# Substitutions in a nanobody against an actinomycete helix-turn-helix protein

The starting design was a 124-residue nanobody (VHH), modelled against the helical face and adjoining loops of a helix-turn-helix domain-containing protein from Actinomycetes. All structures and binding effects here were computed, not measured.

Target: MPADDHRVITRLEALLDERGMTLAALADATGVTVVNLSVLKNNRAKAIRFSTLTAICDALACEPGDVLVLG

Starting nanobody: QVQLQESGGGLVQAGDSLRLSCAASGRTSSIGYMGWFRQAPGKEREFVAGINWKIGITHYADFVKGRFTISRDNVKNTVYLQMNSLKPEDTAVYYCAAIARRSRGRGGGSDKYWGQGTQVTVSS

This is the structural model for those sequences.
């Protein structure tokens, strides 16, 4: 299989919902594009840069383990 | 446990201002995020404003349009909602919410806590 075989999924949608935060608001807070955040939120990302993960965690006041879990 | 107590609601005229307060007590060091939600009769509770407890970044629902400002007093563990240019459409019960890390065991995660709500009524 040429695609990555992984079970990592994100809880980004839930974290946003709990905080009443839109993707646009998160994009503004992190400097990450809405498109990239949407790919991540919908569990279509193949990778995430640690810098992106850090920015998300700072903006949401959470830890990497809150964002990424195994499916 | 985190306990939240709202105050500052009341009856005002359109165009007036009100300042809501929400004091947090209990395990306040575990709070990472606080915000305001509101619920008008017959409607679902909706987000108004939120603040990141650590770094102070704020965000607002679109309908706020710069009329409301959320802020924090770190010494008092209190969050405020300054509401200016109030409209009859802003009439609702306003609820404070906090998101706090669980203290028990591994696994992390957070719980969401709510205050009792404070009524804001804006007459035309």
């Amino acid at each position: 299989m040429p695609a990555d075989d992984h079970r990592v999924i994100t809880r980004l949608e839930a974290l946003l919902d709990e905080r009443g935060m839109t993707l646009a608001a998160l994009a503004d807070a992190t400097g990450v594009t809405v498109v990239n955040l949407s790919v991540l939120k919908n569990n279509r990302a193949k990778a995430i840069r640690f810098s992106t993960l850090t920015a998300i965690c700072d903006a949401l006041a959470c830890e990497p383990g809150d964002v990424l879990v195994l499916g | 446990q985190v306990q939240l107590q709202e105050s500052g609601g009341g009856l005002v005229q359109a165009g007036d201002s009100l300042r809501l307060s929400c004091a947090a007590s209990g395990r306040t060091s575990s709070i990472g995020y606080m915000g305001w939600f509101r619920q008008a009769p017959g409607k679902e509770r909706e987000f108004v404003a939120g603040i990141n407890w650590k770094i102070g970044i704020t965000h607002y629902a679109d309908f706020v349009k710069g009329r409301f400002t959320i802020s924090r007093d770190n010494v008092k563990n209190t969050v405020y909602l300054q509401m200016n240019s109030l409209k009859p459409e802003d009439t609702a019960v306003y609820y404070c919410a906090a998101i706090a890390r669980r203290s028990r065991g591994r696994g992390g995660g957070s719980d969401k806590y709510w205050g009792q709500g404070t009524q804001v009524t804006v007459s035309s």

Numbering runs sequentially along each chain, without an antibody scheme. Binder Y33 (CDR1), F47 (framework) and I99 (CDR3) gathered around target R19. In CDR2, N52 hydrogen-bonded to the backbone of target D58 and A59, I55 lay against D58, and H59 bonded to the R19 backbone while touching M21. In CDR3, R101 formed a salt bridge with target D66, and K112 bonded to the backbone of target E18.

Each round changed the template, meaning the best design so far, and was compared with it. All substitutions were in the binder.

## Round 1: N52Y+H59M+K112Q

The predicted effect of N52Y+H59M+K112Q on binding was strongly negative. All three original side chains had hydrogen-bonded to the target backbone, and the variant could not be placed reliably. Disrupting those bonds was a plausible cause, but no single substitution could be blamed.

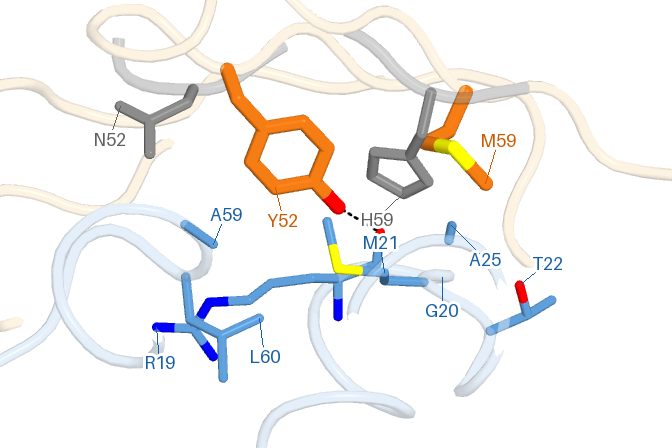
N52Y and H59M near target R19, M21 and A59, with old side chains gray, new ones orange and target residues blue, as in all close-ups. Throughout, dashed lines are the polar contacts of just the one model drawn; the description keeps to bonds found in a majority of the models.

## Round 2: Y33S

On this prediction, Y33S would make binding weaker. The tyrosine had rested against target R19, whereas serine only grazed R19 and A61, and the binder shifted. A small polar group probably left too little surface to hold this spot.

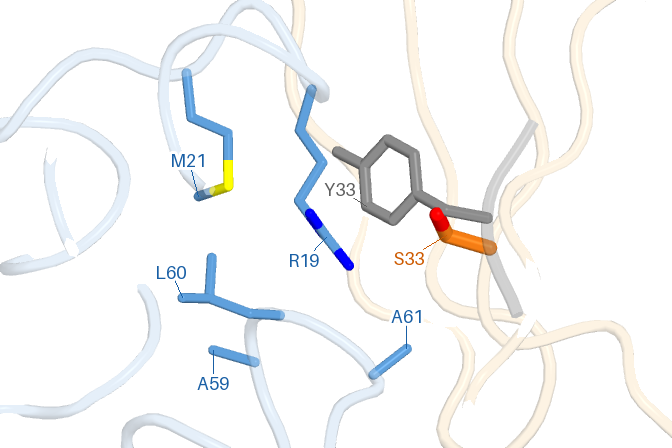
Y33S beside target R19, L60 and A61.

## Round 3: I55V+H59F+R101F

Compared with the template, I55V+H59F+R101F was predicted to be far worse, with no trustworthy binding mode. Valine shortened the side chain touching target D58. The phenylalanines could supply neither the H59 hydrogen bond to target R19 nor the R101 salt bridge to D66, though the separate costs remained unknown.

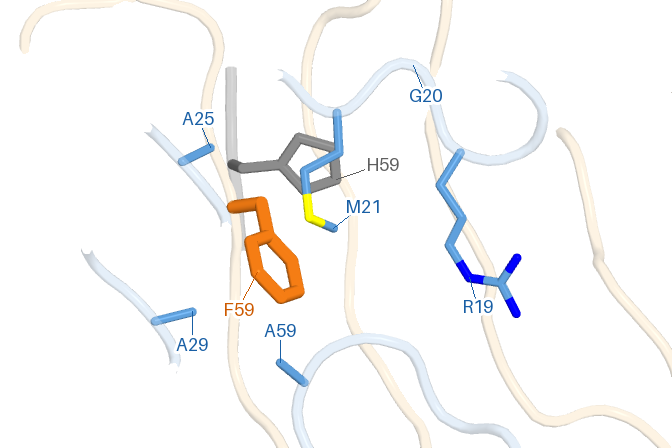
H59F near target R19, G20 and M21.

## Round 4: Y33I

Against the target, Y33I made for a better predicted binder. Isoleucine kept the contact with target R19 and added L60 and A61, while binder I57 settled against target A29. A branched aliphatic side chain seemed to fit this largely nonpolar patch better than a flat ring or a small serine. Y33I was carried forward.

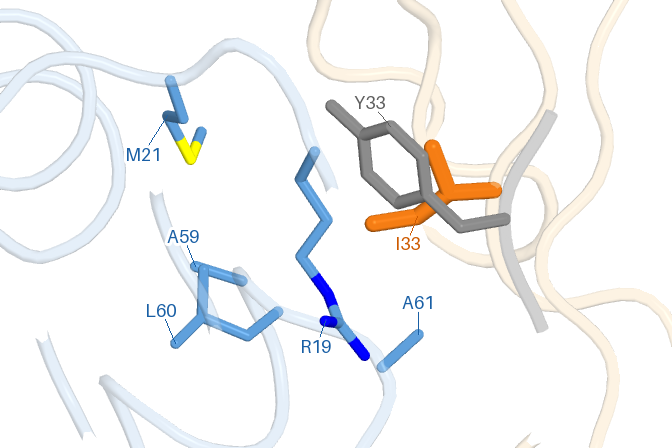
Y33I beside target R19, L60 and A61.

## Round 5: I55L+S110Y

The computed effect of I55L+S110Y on binding was positive. In CDR3, S110 had only brushed target R19. Tyrosine lay against L15, E18, R19 and D66 and hydrogen-bonded to R11 and E18, a good match of ring and hydroxyl to a mixed surface. L55 firmed up what had become a faint contact with target D58.

Binder K54 also gained a salt bridge to D58 and R101 reached target A61, while I99 let go of E18. The tyrosine's contacts were the more striking, but this round could not divide the credit. Both substitutions joined the template.

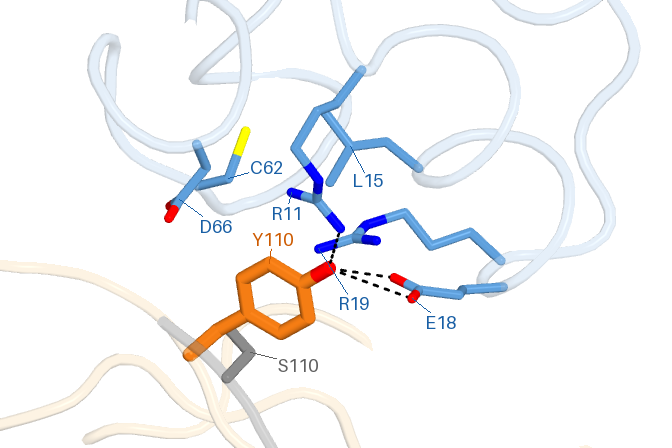
S110Y among target R11, L15, E18, R19 and D66.

## Round 6: N52Y+I57A+K112R

As modelled, N52Y+I57A+K112R would make binding much weaker, and no dependable pose emerged. Alanine trimmed the side chain touching target A29, while K112 had been only lightly engaged with E18. As in round 1, tyrosine replaced the asparagine bonded to the D58 and A59 backbone, making N52Y a suspect, although it was never tested alone.

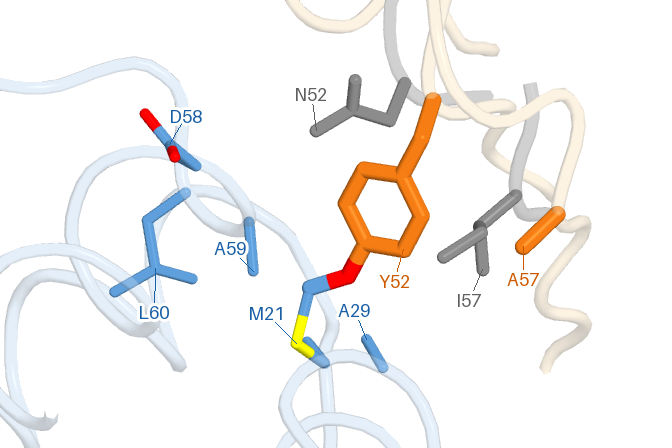
N52Y and I57A near target A29, D58 and A59.

## Round 7: I33F+R101E+K112I

Relative to the template, I33F+R101E+K112I came out far worse in the prediction. F33 kept target R19 but lost L60 and A61, resembling the original tyrosine, and binder I57 left A29. R101 had touched target A61, bonded to the C62 backbone and paired with E63. Glutamate instead put a negative charge beside E63, which was probably repulsive. I112 made closer contact with target E18, but the combination still lost.

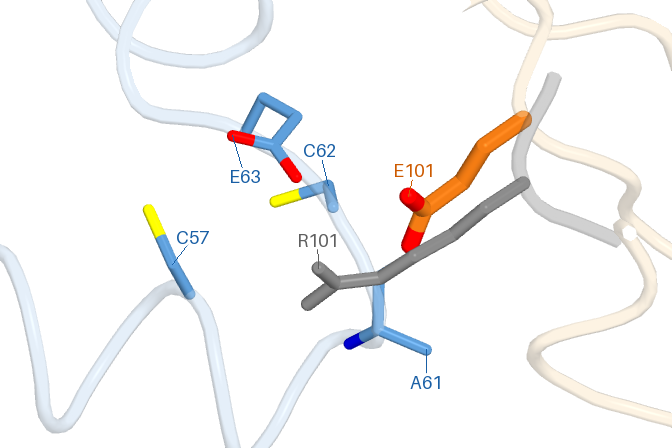
R101E near target A61, C62 and E63.

## Round 8: I33V+L55A+G108K

I33V+L55A+G108K made for a worse predicted binder. Valine held only L60 of the three target residues that isoleucine had reached. A55 touched target A29 in place of D58, and K108 merely skimmed E18 and D66.

Binder N52 and K54 lost their bonds to target D58, while R101 paired with it and I57 and H59 found D28 and A25. The smaller side chains may have let the interface slide into a less favorable arrangement.

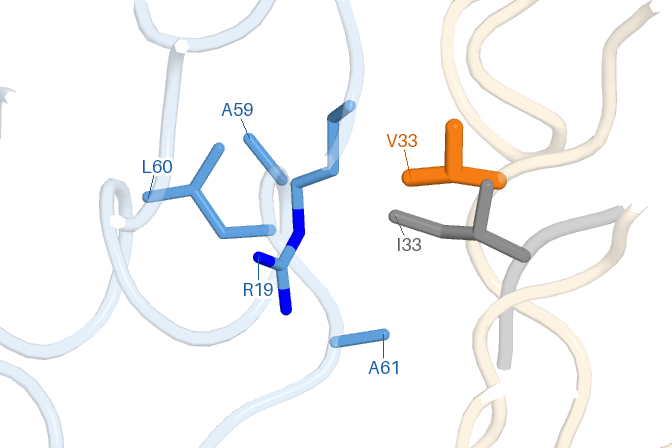
I33V beside target R19, L60 and A61.

## Round 9: G108P

The modelled effect of G108P on binding was negative. A glancing contact with target E63 became an equally faint one with D66, which explained little. Proline restricts the backbone, so it may have denied CDR3 a shape that glycine allowed.

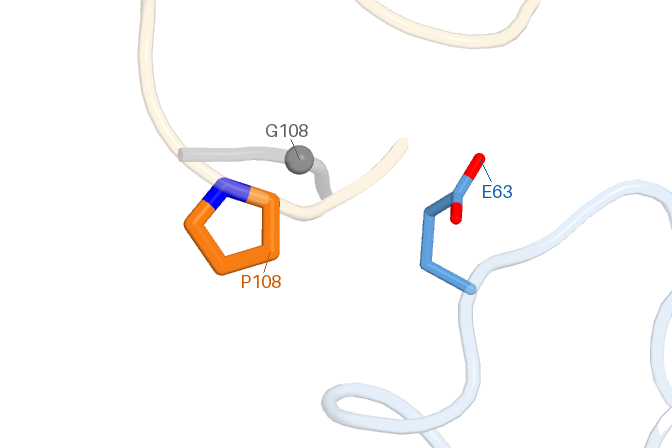
G108P near target E63.

## Round 10: I57T+G108P

On this prediction, I57T+G108P would weaken binding. Threonine loosened the contact with target A29, and P108 had no lasting partner. Binder R101 lost its hold on target A61 and the C62 backbone, although Y110 reached A61. L55 moved from target D58 to A59 as K54 leaned on D58. Since G108P had already lost alone, I57T was not necessarily harmful.

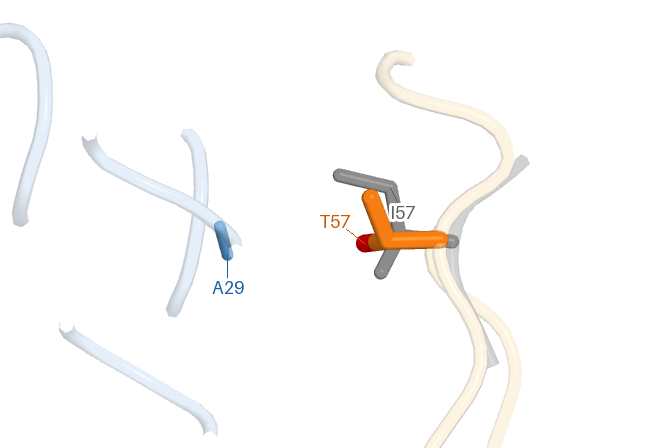
I57T beside target A29.

## Round 11: R106E

Set against the template, R106E was predicted to be about equivalent. Neither side chain at this CDR3 position made sustained contact with the target, which probably explained why reversing the charge mattered so little. The template kept R106.

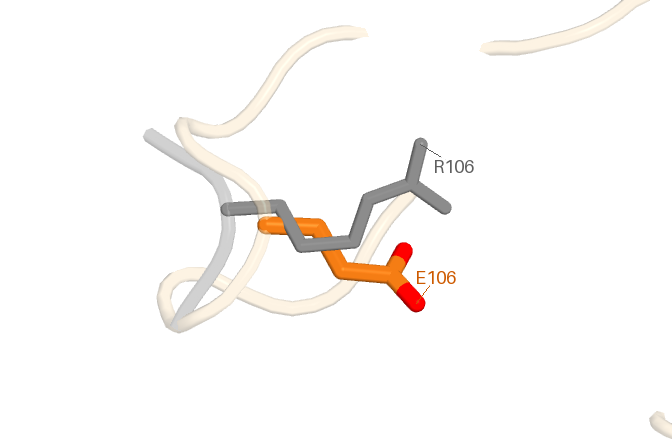
R106E, with no target residue close enough to draw.

## Round 12: G56S+G108P

G56S+G108P gave a poorer predicted binder. Position 56 in CDR2 stayed clear of the target, and position 108 lost its light touch on E63. New contacts from binder K54 to target D58 and from L55 to A59 did not compensate. The proline was again the likelier cause.

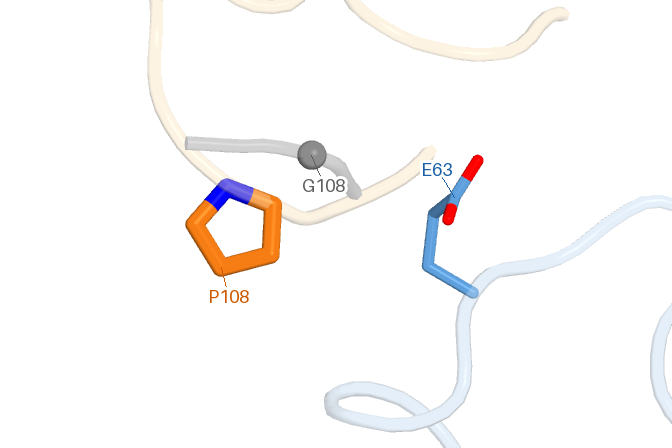
G108P near target E63.

## Round 13: W53L+K54L+R106E

The predicted effect of W53L+K54L+R106E on binding was positive. In CDR2, L54 replaced the lysine's salt bridge to target D58 with close packing against that residue, and L55 moved over from D58 to A59. Positions 53 and 106 had no persistent target contact before or after.

An exposed salt bridge often contributes little because water competes for both charges, so leucine may have been the better partner. R106E had been neutral alone, but W53L and K54L were never separated. All three were carried forward.

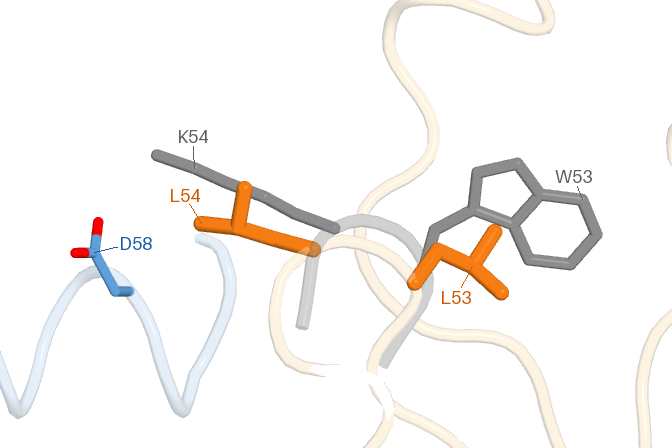
K54L and W53L near target D58.

## Round 14: L54D+L55R+G109N

By this calculation, L54D+L55R+G109N would make binding much weaker. D54 lost contact with target D58, as might be expected of two acids. R55 gave up A59 for a hydrogen bond to the target A29 backbone. In CDR3, N109 turned faint contacts with target E63 and D66 into close ones and added a backbone hydrogen bond to D66. Losing both leucines may have outweighed those additions.

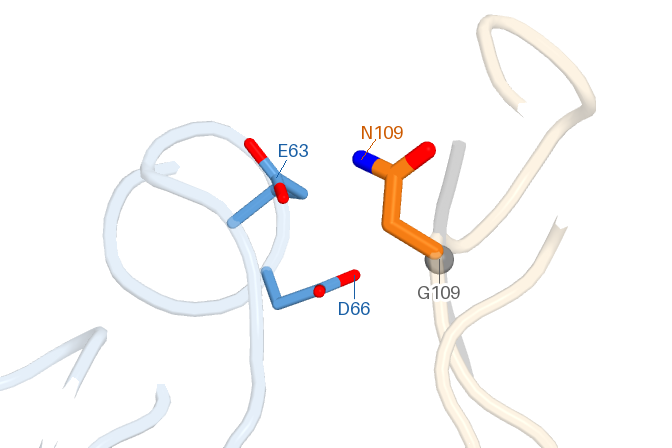
G109N beside target E63 and D66.

## Round 15: Y110F

Compared with the template, Y110F was predicted to be worse. The ring still lay against target L15, E18, R19 and D66, but the hydrogen bond to E18 disappeared. Because only the hydroxyl was removed, this was good evidence that it contributed beyond the ring's packing.

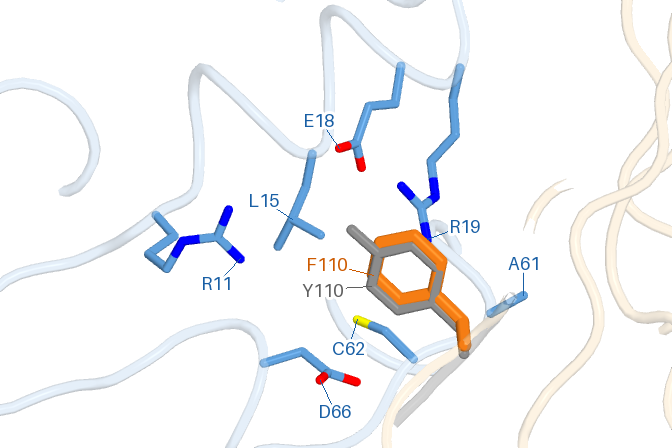
Y110F among target L15, E18, R19 and D66.

## Round 16: G32Y+L55P

Against the target, G32Y+L55P made for a far worse predicted binder, with no reliable placement. G32 in CDR1 had just grazed target A61, and L55 had rested on A59. Tyrosine added considerable bulk and proline constrained CDR2, so either could have disturbed the fit.

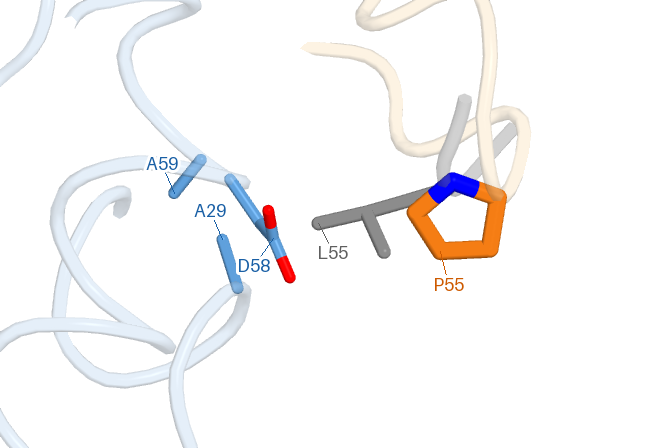
L55P near target A29, D58 and A59, with the variant laid onto the template's pose.

## Round 17: G32L

The computed effect of G32L on binding was strongly negative. Replacing the glycine beside target A61 was enough by itself to leave the pose unresolved. Together with round 16, this suggested either little room for a bulky side chain or a need for glycine's backbone freedom.

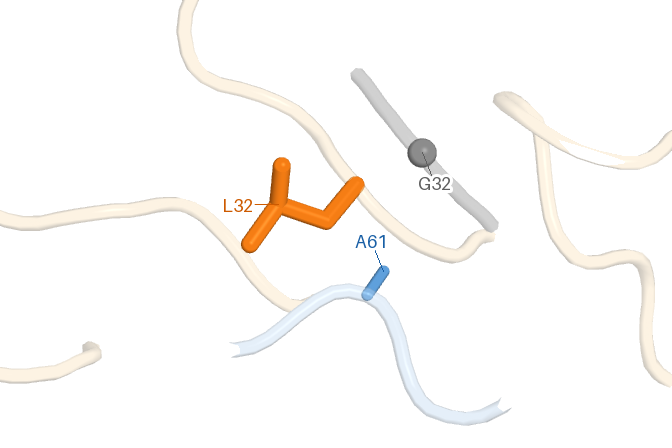
G32L near target A61.

## Round 18: G56S+I57T

On this prediction, G56S+I57T would leave binding about the same. S56 stayed off the target, and T57 again loosened the contact with target A29, apparently at little cost. This supported blaming G108P in rounds 10 and 12, although the template had since changed. Neither substitution was kept.

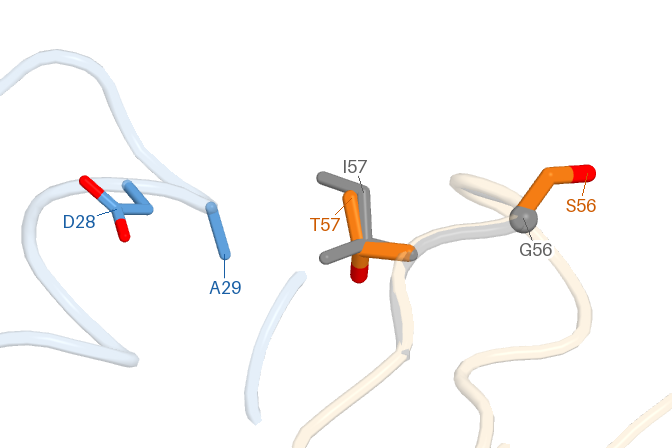
I57T and G56S near target D28 and A29.

## Round 19: H59Y

Next to the template, H59Y was predicted to be roughly equivalent. Tyrosine preserved the hydrogen bond to the target R19 backbone and the contact with M21, and also touched G20. Both rings can donate a hydrogen bond, which may have made them interchangeable. H59 stayed.

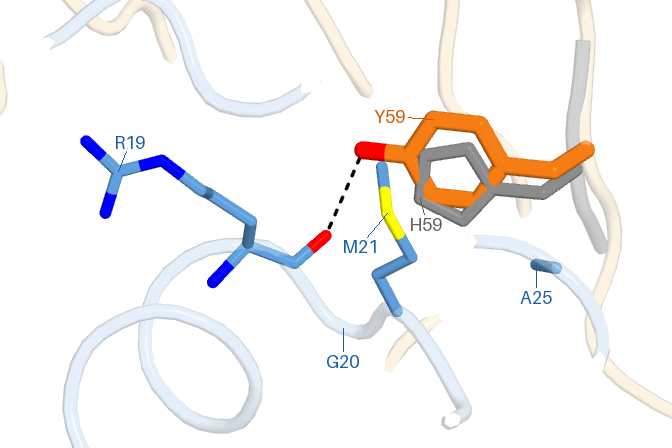
H59Y beside target R19, G20 and M21.

## The final design and what the target wants

The best design came from round 13 and carried Y33I+W53L+K54L+I55L+R106E+S110Y. It was predicted to bind far better than the start, with a confidently modelled interface.

Final nanobody: QVQLQESGGGLVQAGDSLRLSCAASGRTSSIGIMGWFRQAPGKEREFVAGINLLLGITHYADFVKGRFTISRDNVKNTVYLQMNSLKPEDTAVYYCAAIARRSRGEGGGYDKYWGQGTQVTVSS

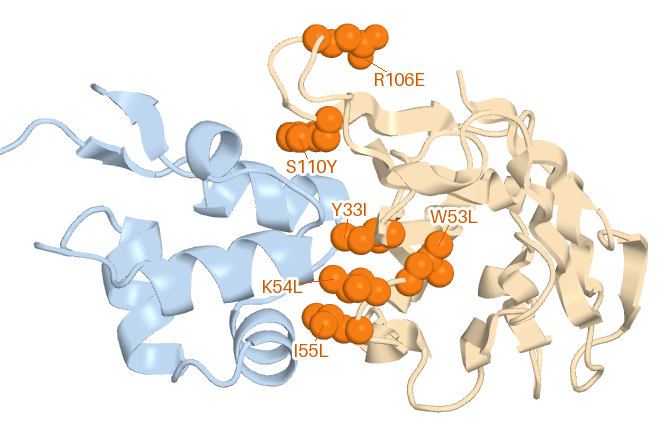
The final complex, with the target pale blue, the binder pale orange and side chains that differ from the start as orange spheres.

The predictions favored surrounding target R19 with binder I33, F47, I99 and Y110. Position 33 did best with isoleucine, which also reached target L60 and A61. Position 110 preferred tyrosine, with its ring against the target and its hydroxyl bonded to E18. Along target D58 and A59, the best design used leucines at 54 and 55, though their individual contributions were not isolated.

The predictions also favored keeping hydrogen-bond donors facing the target backbone: N52 toward D58 and A59, and histidine or tyrosine at 59 toward R19. K112 bonded to the E18 backbone and R101 lay against A61, but both were changed only in combinations. Positions 56, 57 and 106 tolerated modest changes or, at 106, a charge reversal.

The clearest things to avoid were bulk at 32, serine at 33, proline at 108 and loss of the hydroxyl at 110. Combinations that put an acid at 54 or 101, facing target D58 or E63, were also predicted to bind poorly.